Client: The target is a bacterial type II secretion system protein E domain-containing protein from Gammaproteobacteria.

Target sequence: MAQRLVRTLCPHCKQPQATDEEMWSTLSRPWKSNMPEQVKGPVGCLECRQTGYAGRMGIYEMLMMSGKIKKLINSEHADLAAIRQQAQKEGMRPLRISGIQKVANGVTSLDEVFRVAPPYGDE

Starting minibinder: GNEAIVFFIDEDGNSVLAIMKDGKIVKAYTDDGKYVDFDSYVKKMSEETQKNFLEFAREFLNQ

Modelled complex:
């Protein structure tokens, strides 16, 4: 879990910023997502020791259980790669998509999601 | 309740598949396809990380 943590924006100094449309598009495509006009960005203050961030949170890949997934899990030769591939086929959001939902909610920044879940990792 | 799967990498770098039911992890699998109980992952996670994971999962299950 430590490798999939994003820093959370400092609640004392985070500020609205116009959404970087190119970065949002790069992280979101080909998924359809509603780009907000503004996101929150880091600033830096005494409370966060000038970093703009205070604390960390996880982002994760999740999918509701299906019959096909349940069958794969219960096989004698459970293969996490095969289960992951089936989950992706069933529409499991890539990590970057889970991350930009947190950006839209003002919890973290686009830069943090790009650092943890770059679009190149989908390859 | 509703069941979900979660993929993550633990603090030791292992790929993990967790099964969640009613907002709780009930089973986990590692790279070698063996079950591990949830308690071993709780011991590896900080309290902050555990809270964030449960909040993320709770939001997902309530969609």
């Amino acid at each position: 879990m430590a490798q999939r943590l994003v820093r959370t924006l400092c609640p004392h100094c985070k500020q609205p910023q116009a959404t970087d449309e190119e970065m949002w598009s790069t992280l979101s495509r080909p998924w359809k997502s509603n780009m907000p006009e503004q996101v929150k960005g880091p600033v830096g203050c005494l409370e966060c020791r000038q970093t703009g961030y205070a604390g960390r949170m996880g982002i994760y890949e999740m999918l509701m259980m299906s019959g096909k997934i349940k069958k794969l899990i219960n096989s004698e030769h459970a293969d996490l790669a095969a289960i992951r591939q089936q989950a992706q086929k069933e529409g499991m959001r890539p990590l970057r998509i889970s991350g930009i939902q947190k950006v839209a909610n003002g919890v973290t920044s686009l830069d943090e999601v790009f650092r943890v879940a770059p679009p190149y990792g989908d390859e | 309740g509703n069941e979900a799967i979660v993929f993550f990498i633990d603090e030791d770098g292992n790929s993990v598949l967790a099964i969640m039911k009613d907002g709780k992890i009930v089973k986990a699998y590692t790279d070698d396809g063996k079950y591990v109980d949830f308690d071993s992952y709780v011991k590896k996670m900080s309290e902050e990380t555990q809270k964030n994971f449960l909040e993320f999962a709770r939001e997902f299950l309530n969609q």

Consultant: The structures, and the effect of each sequence change on binding, are computed predictions rather than measurements.

Client: The first variant puts tyrosine in place of the binder's Ala4, which rests on target Met64, and aspartate in place of Glu11, which grazes target Met1 and Ala2. How would you characterise the impact on the bound state?

Consultant: The predicted bound state is essentially unaltered, so the starting design remains the running best. Tyr4 reaches target Met62, Leu63 and Met64, but the binder's second helix loses some contacts, perhaps cancelling the gain.

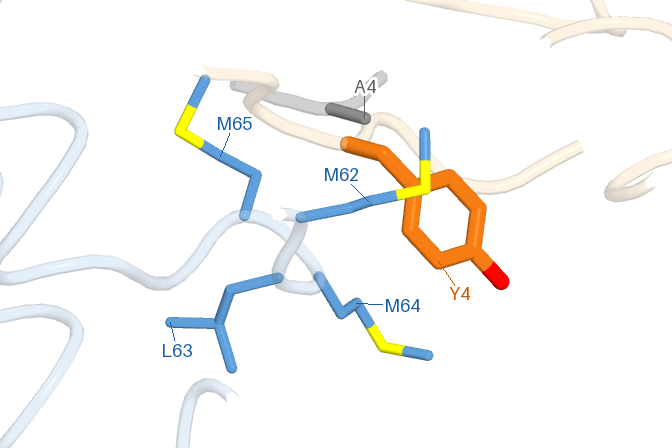
Tyrosine (orange) in place of Ala4 (gray), with target Met62, Leu63 and Met64 (blue). Only one of the repeated predictions is pictured each time, with dashes for its possible hydrogen bonds; the discussion ignores those that don't recur across predictions.

Client: Binder Phe7 lies against target Ile83, Arg84 and Met92, with a backbone hydrogen bond to Glu61; binder Asp31 brushes target Leu80. What is the net effect of tyrosine in place of Phe7 and serine in place of Asp31?

Consultant: A net loss in predicted binding, with no reliable pose. The added hydroxyl may suit that largely greasy pocket poorly.

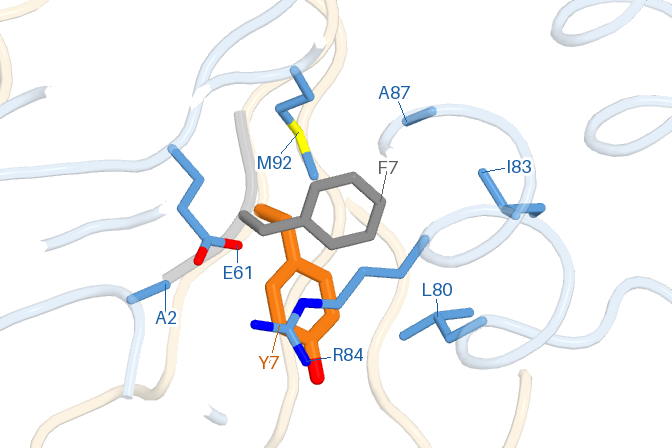
Tyrosine in place of Phe7, with target Ile83, Arg84 and Met92.

Client: Binder Phe60 covers target Met62, Leu63 and Met64. Explain what tyrosine in place of Phe60, with methionine in place of Phe7, does to binding.

Consultant: It greatly impairs predicted binding, leaving the binder's placement uncertain. Two hydrophobic contacts change together, so either could be responsible.

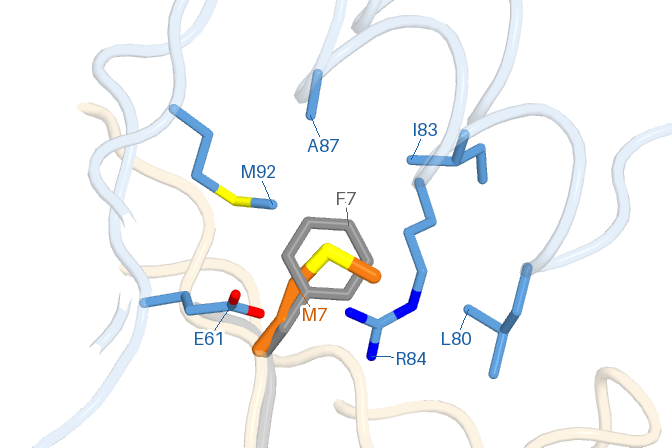
Methionine in place of Phe7, with target Ile83, Arg84 and Met92.

Client: At those same positions, how do lysine in place of Phe7 and isoleucine in place of Phe60 affect the bound state?

Consultant: The modelled complex is strongly destabilised and has no dependable arrangement. Burying lysine's charge is probably costly, and isoleucine may not replace a broad ring.

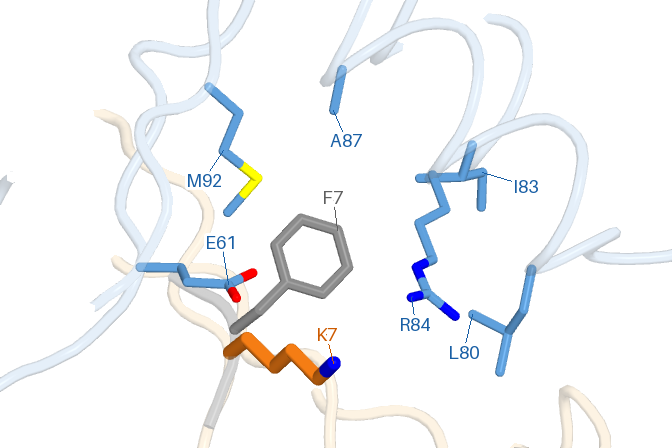
Lysine in place of Phe7, with target Glu61, Ile83 and Arg84.

Client: Binder Ile5 pairs with target Leu63 through the backbone and touches Met65 and Ile69; binder Phe53 meets target Tyr60. What is the net effect of methionine in place of Ile5 and tyrosine in place of Phe53?

Consultant: A large predicted loss, without a trustworthy pose. Losing a branched, strand-favouring residue could hurt, as could the new hydroxyl.

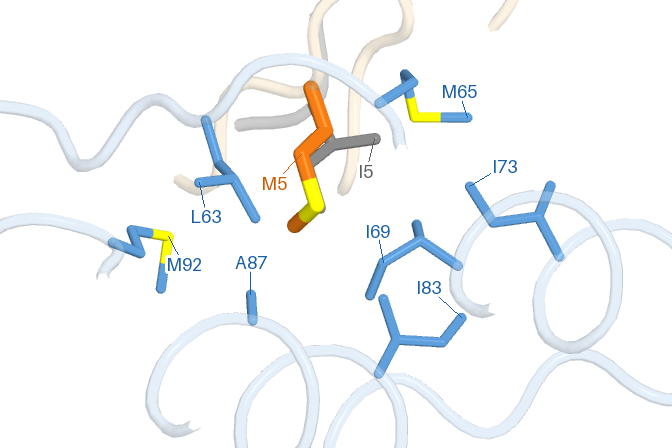
Methionine in place of Ile5, with target Leu63, Met65 and Ile69.

Client: Binder Glu11 sits at the interface's edge, and Met45 has no lasting target contact. Explain what aspartate in place of Glu11 and leucine in place of Met45 do.

Consultant: They leave predicted binding about unchanged. Asp11 only skims target Met1 and Gln3, and Leu45 remains unengaged, so little seems gained or lost.

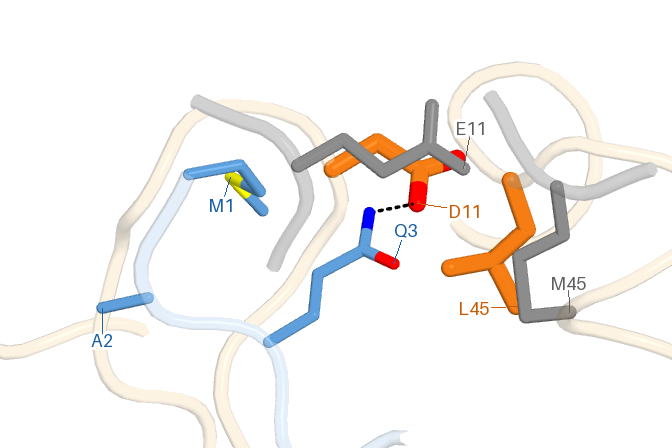
Aspartate in place of Glu11 and leucine in place of Met45, with target Met1, Ala2 and Gln3.

Client: How does the bound state respond to lysine in place of Ala4, against target Met64, and methionine in place of Asp31, near target Leu80?

Consultant: It is predicted to be severely destabilised, and no clear pose emerges. Since bulky tyrosine is tolerated at position 4, charge seems a likelier problem than size, though Met31 may contribute.

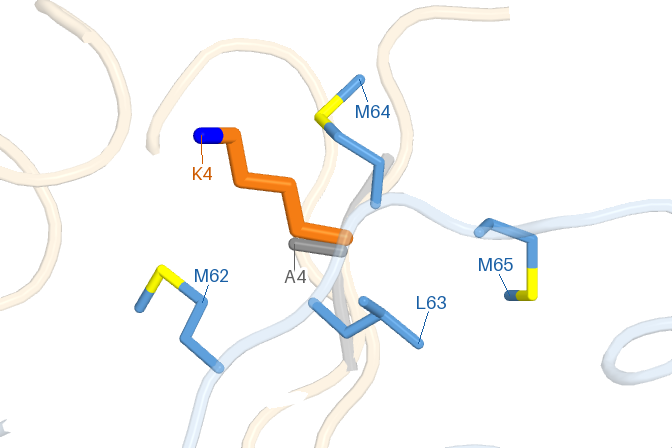
Lysine in place of Ala4, with target Met62, Met64 and Met65.

Client: Binder Thr30 grazes target Leu80, and binder Ala57 contacts target Met62. What is the net effect of isoleucine in place of Thr30 and leucine in place of Ala57?

Consultant: A net loss in computed binding. Leucine might crowd the helix against the target, but the pose is too uncertain to tell.

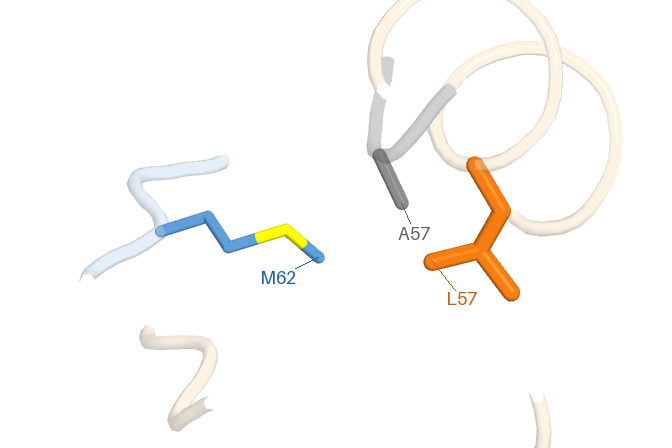
Leucine in place of Ala57, with target Met62.

Client: Back along target Leu63 to Met65, explain what glutamate in place of Ala4 and valine in place of Ile5 do.

Consultant: They sharply impair predicted binding, with no settled pose. Charge beside target Met64 and a shorter hydrophobic side chain at binder position 5 are both plausible causes.

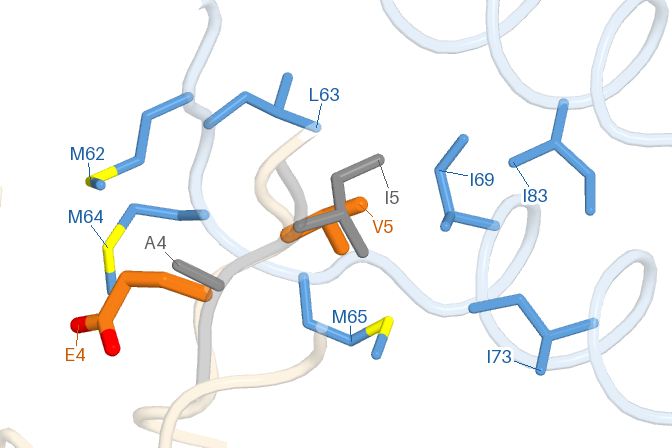
Glutamate in place of Ala4 and valine in place of Ile5, with target Leu63, Met64 and Ile69.

Client: Binder Phe8 leans on target Tyr60, while binder Glu48 brushes target Gly55 and Arg56. How would you characterise the impact of proline in place of Phe8 and glutamine in place of Glu48?

Consultant: The predicted bound state is greatly destabilised and its geometry unreliable. Proline lacks a backbone NH and probably distorts the strand that pairs with the target.

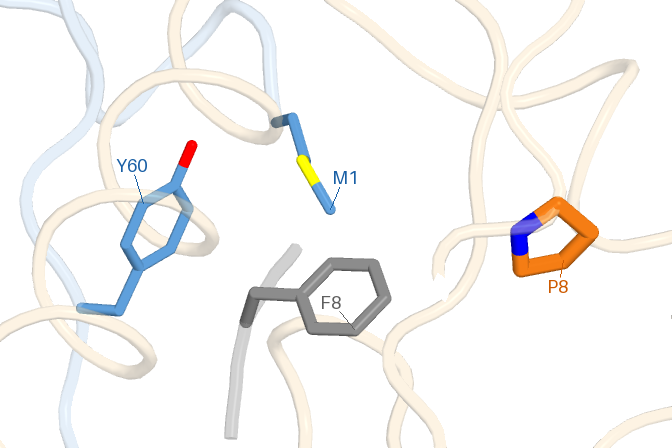
Proline in place of Phe8, overlaid on the earlier pose, with target Met1 and Tyr60.

Client: What is the net effect of tyrosine in place of that peripheral Glu48 and aspartate in place of Glu59, which forms a salt bridge with target Lys102?

Consultant: No appreciable net effect is predicted. Asp59 keeps the bridge and Tyr48 settles against target Arg56, while binder Leu61 loses target Met64, possibly an even trade.

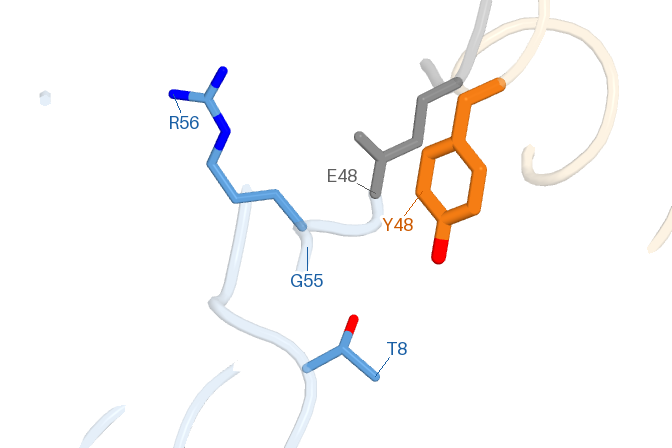
Tyrosine in place of Glu48, with target Gly55 and Arg56.

Client: Binder Tyr29 touches target Ile73; binder Phe56 touches target Ile59, Tyr60, Met62 and Lys102. Explain what tryptophan in place of Tyr29 and alanine in place of Phe56 do.

Consultant: They leave modelled binding much the same. Trp29 retains target Ile73, while Ala56 keeps only target Tyr60. Despite its many contacts, the ring at 56 appears dispensable, unless tryptophan compensates.

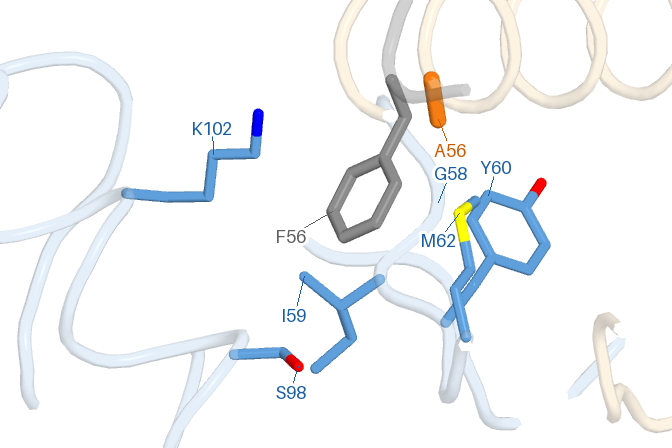
Alanine in place of Phe56, with target Tyr60, Met62 and Lys102.

Client: How is the bound state affected by methionine in place of Phe53, on target Tyr60, and valine in place of Glu59, the partner of target Lys102?

Consultant: It is virtually unaltered in the prediction. Met53 stays against target Tyr60 and adds a hydrogen bond involving the backbone. Val59 gives up the salt bridge, which therefore seems inessential.

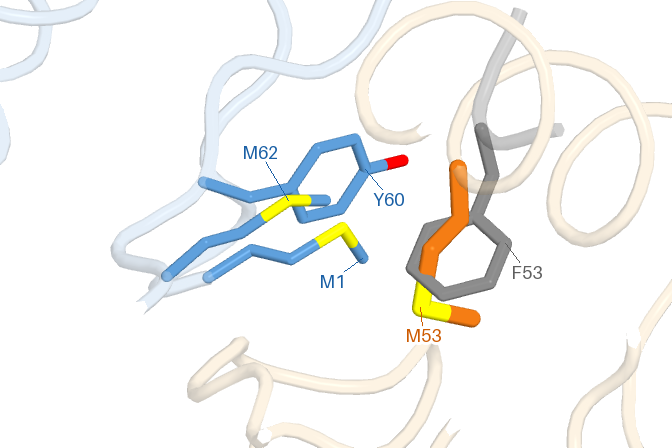
Methionine in place of Phe53, with target Tyr60 and Met62.

Client: Binder Glu3 pairs with target Met65 and bridges to Lys70; binder Val6 contacts target Tyr60 and Met62. What is the net effect of lysine in place of Glu3 and threonine in place of Val6?

Consultant: A predicted net loss, with no convincing pose. Lysine may repel target Lys70, and threonine brings polarity to a hydrophobic contact.

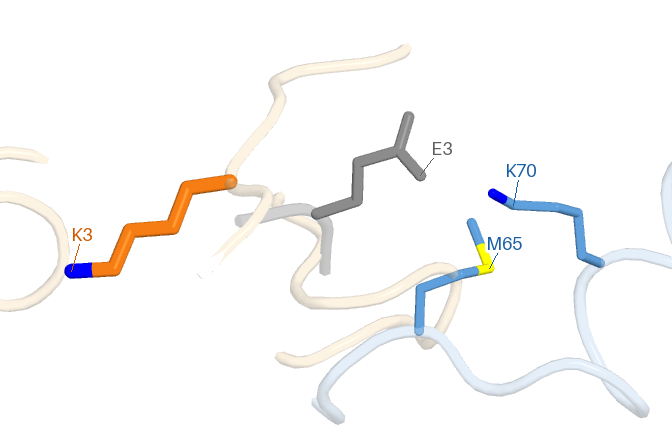
Lysine in place of Glu3, overlaid on the earlier pose, with target Met65 and Lys70.

Client: Explain what phenylalanine in place of Asn2, which skims target Met64, and tyrosine in place of Phe53, on target Tyr60, do to binding.

Consultant: They impair predicted binding. Phe2 rests on target Met64, but Tyr53 loses steady contact and its helix sheds contacts with target Ile59 and Met64. Both variants containing Tyr53 lose ground, casting suspicion on its hydroxyl.

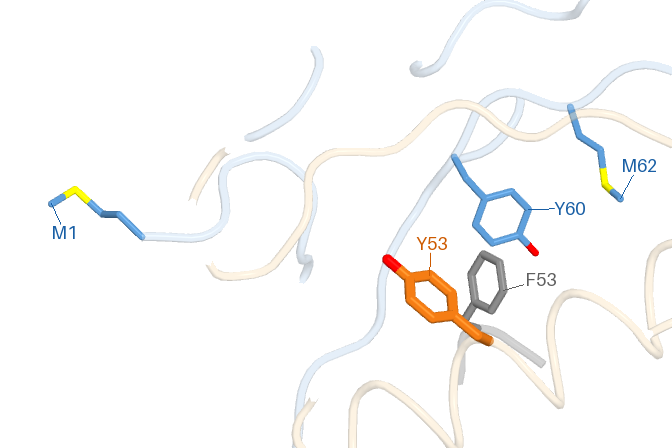
Tyrosine in place of Phe53, with target Tyr60 and Met62.

Client: How would you characterise the impact of methionine in place of Phe7, in the pocket by target Ile83, and arginine in place of Glu48, near target Arg56?

Consultant: The modelled bound state is destabilised. Met7 keeps the backbone bond and target Arg84 and Met92 but misses Ile83, suggesting poorer pocket filling. Arg48 finds no steady partner, and binder Val6 loses target Tyr60.

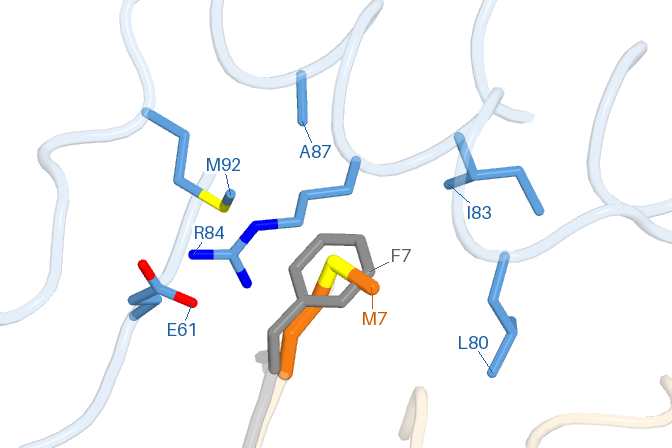
Methionine in place of Phe7, with target Ile83, Arg84 and Met92.

Client: Binder Asp10 grazes target Met1, and binder Leu61 contacts target Met64. What is the net effect of giving the starting design glutamate in place of Asp10 and phenylalanine in place of Leu61?

Consultant: A net gain in predicted binding, making this the running best. Glu10 lies against target Met1 and makes a backbone hydrogen bond with Arg4, while Phe61 keeps target Met64. Binder Glu11 now pairs with target Ala2 and binder Ile9 reaches target Glu61, though Val6 loses target Tyr60. Extended pairing, the larger ring, or both may help.

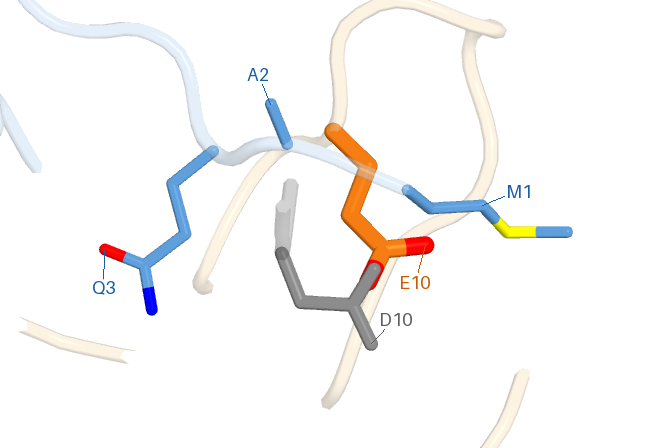
Glutamate in place of Asp10, the old binder overlaid on the new pose, with target Met1, Ala2 and Gln3.

Client: In this running best, Asn52 touches target Met57, and Phe56 touches target Tyr60, Met62, Ser98 and Lys102. Explain what aspartate in place of Asn52 and glutamate in place of Phe56 do.

Consultant: They greatly enhance predicted binding, and both mutations are carried forward. Asp52 keeps target Met57. Glu56 retains target Tyr60 and Met62 and takes over the salt bridge to Lys102 from binder Glu59. Negative charge probably suits this lysine's surroundings, although neither mutation is tested alone.

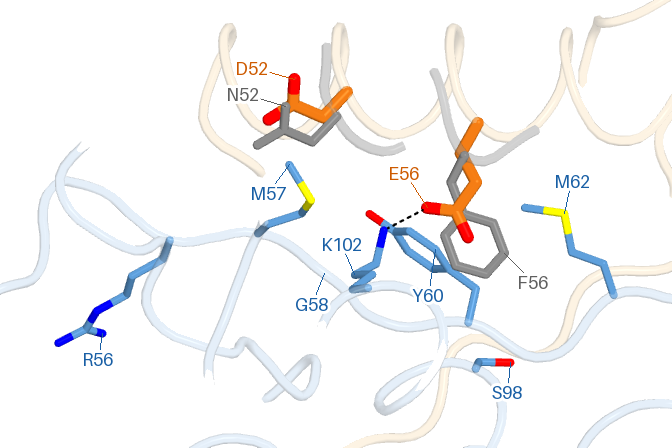
Glutamate in place of Phe56 and aspartate in place of Asn52, with target Met57, Tyr60 and Lys102.

Client: How does the bound state respond to arginine in place of Lys27, which has no steady target contact, and leucine in place of Phe60, on target Met62, Leu63 and Met64?

Consultant: It is predicted to be strongly destabilised, so neither is kept. Leu60 touches the same residues and Arg27 stays unengaged. Other contacts shift, with binder Lys44 leaving target Met1 and binder Asp52 bridging to target Lys102, but they don't explain the loss. Leucine may cover the patch less fully.

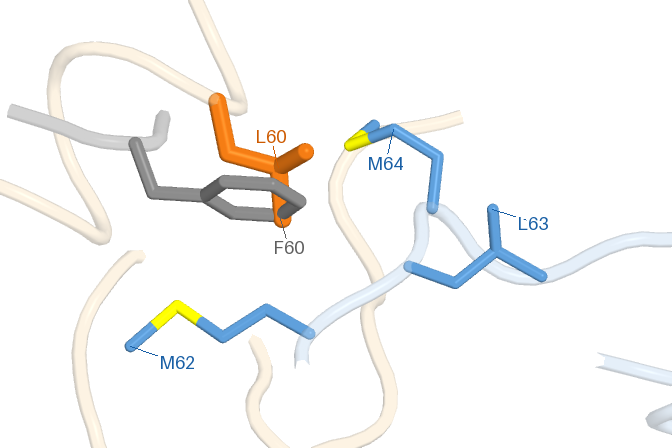
Leucine in place of Phe60, with target Met62, Leu63 and Met64.

Client: Which design is best overall?

Consultant: The one carrying Glu10, Asp52, Glu56 and Phe61, predicted to bind far better than the start: GNEAIVFFIEEDGNSVLAIMKDGKIVKAYTDDGKYVDFDSYVKKMSEETQKDFLEEAREFFNQ

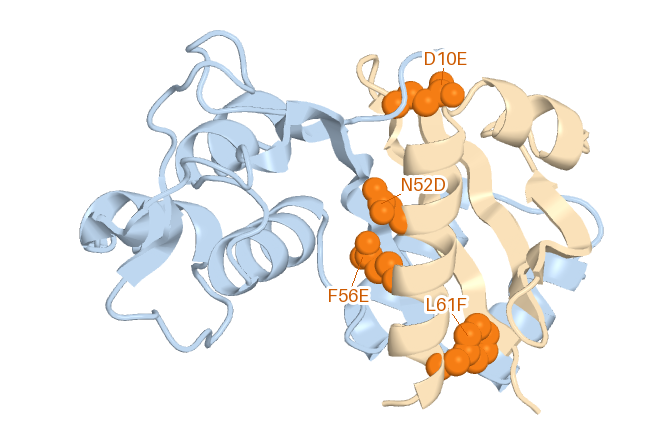
The final complex, with the target pale blue, the binder pale orange and changed side chains as orange spheres.

Client: What does this target want from a binder?

Consultant: The predictions favour a strand whose residues 3, 5 and 7 pair with the backbone of target Met65, Leu63 and Glu61, while residues 9 to 11 engage target Ala2 and Arg4. Around it they favour hydrophobic side chains: Ile5 towards target Ile69, Phe7 by target Ile83 and Met92, phenylalanine or methionine at 53 on target Tyr60, and Phe60 and Phe61 over target Met64. Acidic residues suit the edges, with Glu3 facing target Lys70, and Glu56, accompanied by Asp52, facing target Lys102.

They disfavour replacing the binder's Ile5, Phe7 or Phe60, charge at 4, proline at 8 and tyrosine at 53. Because the mutations all come in pairs, each single-position preference remains an inference.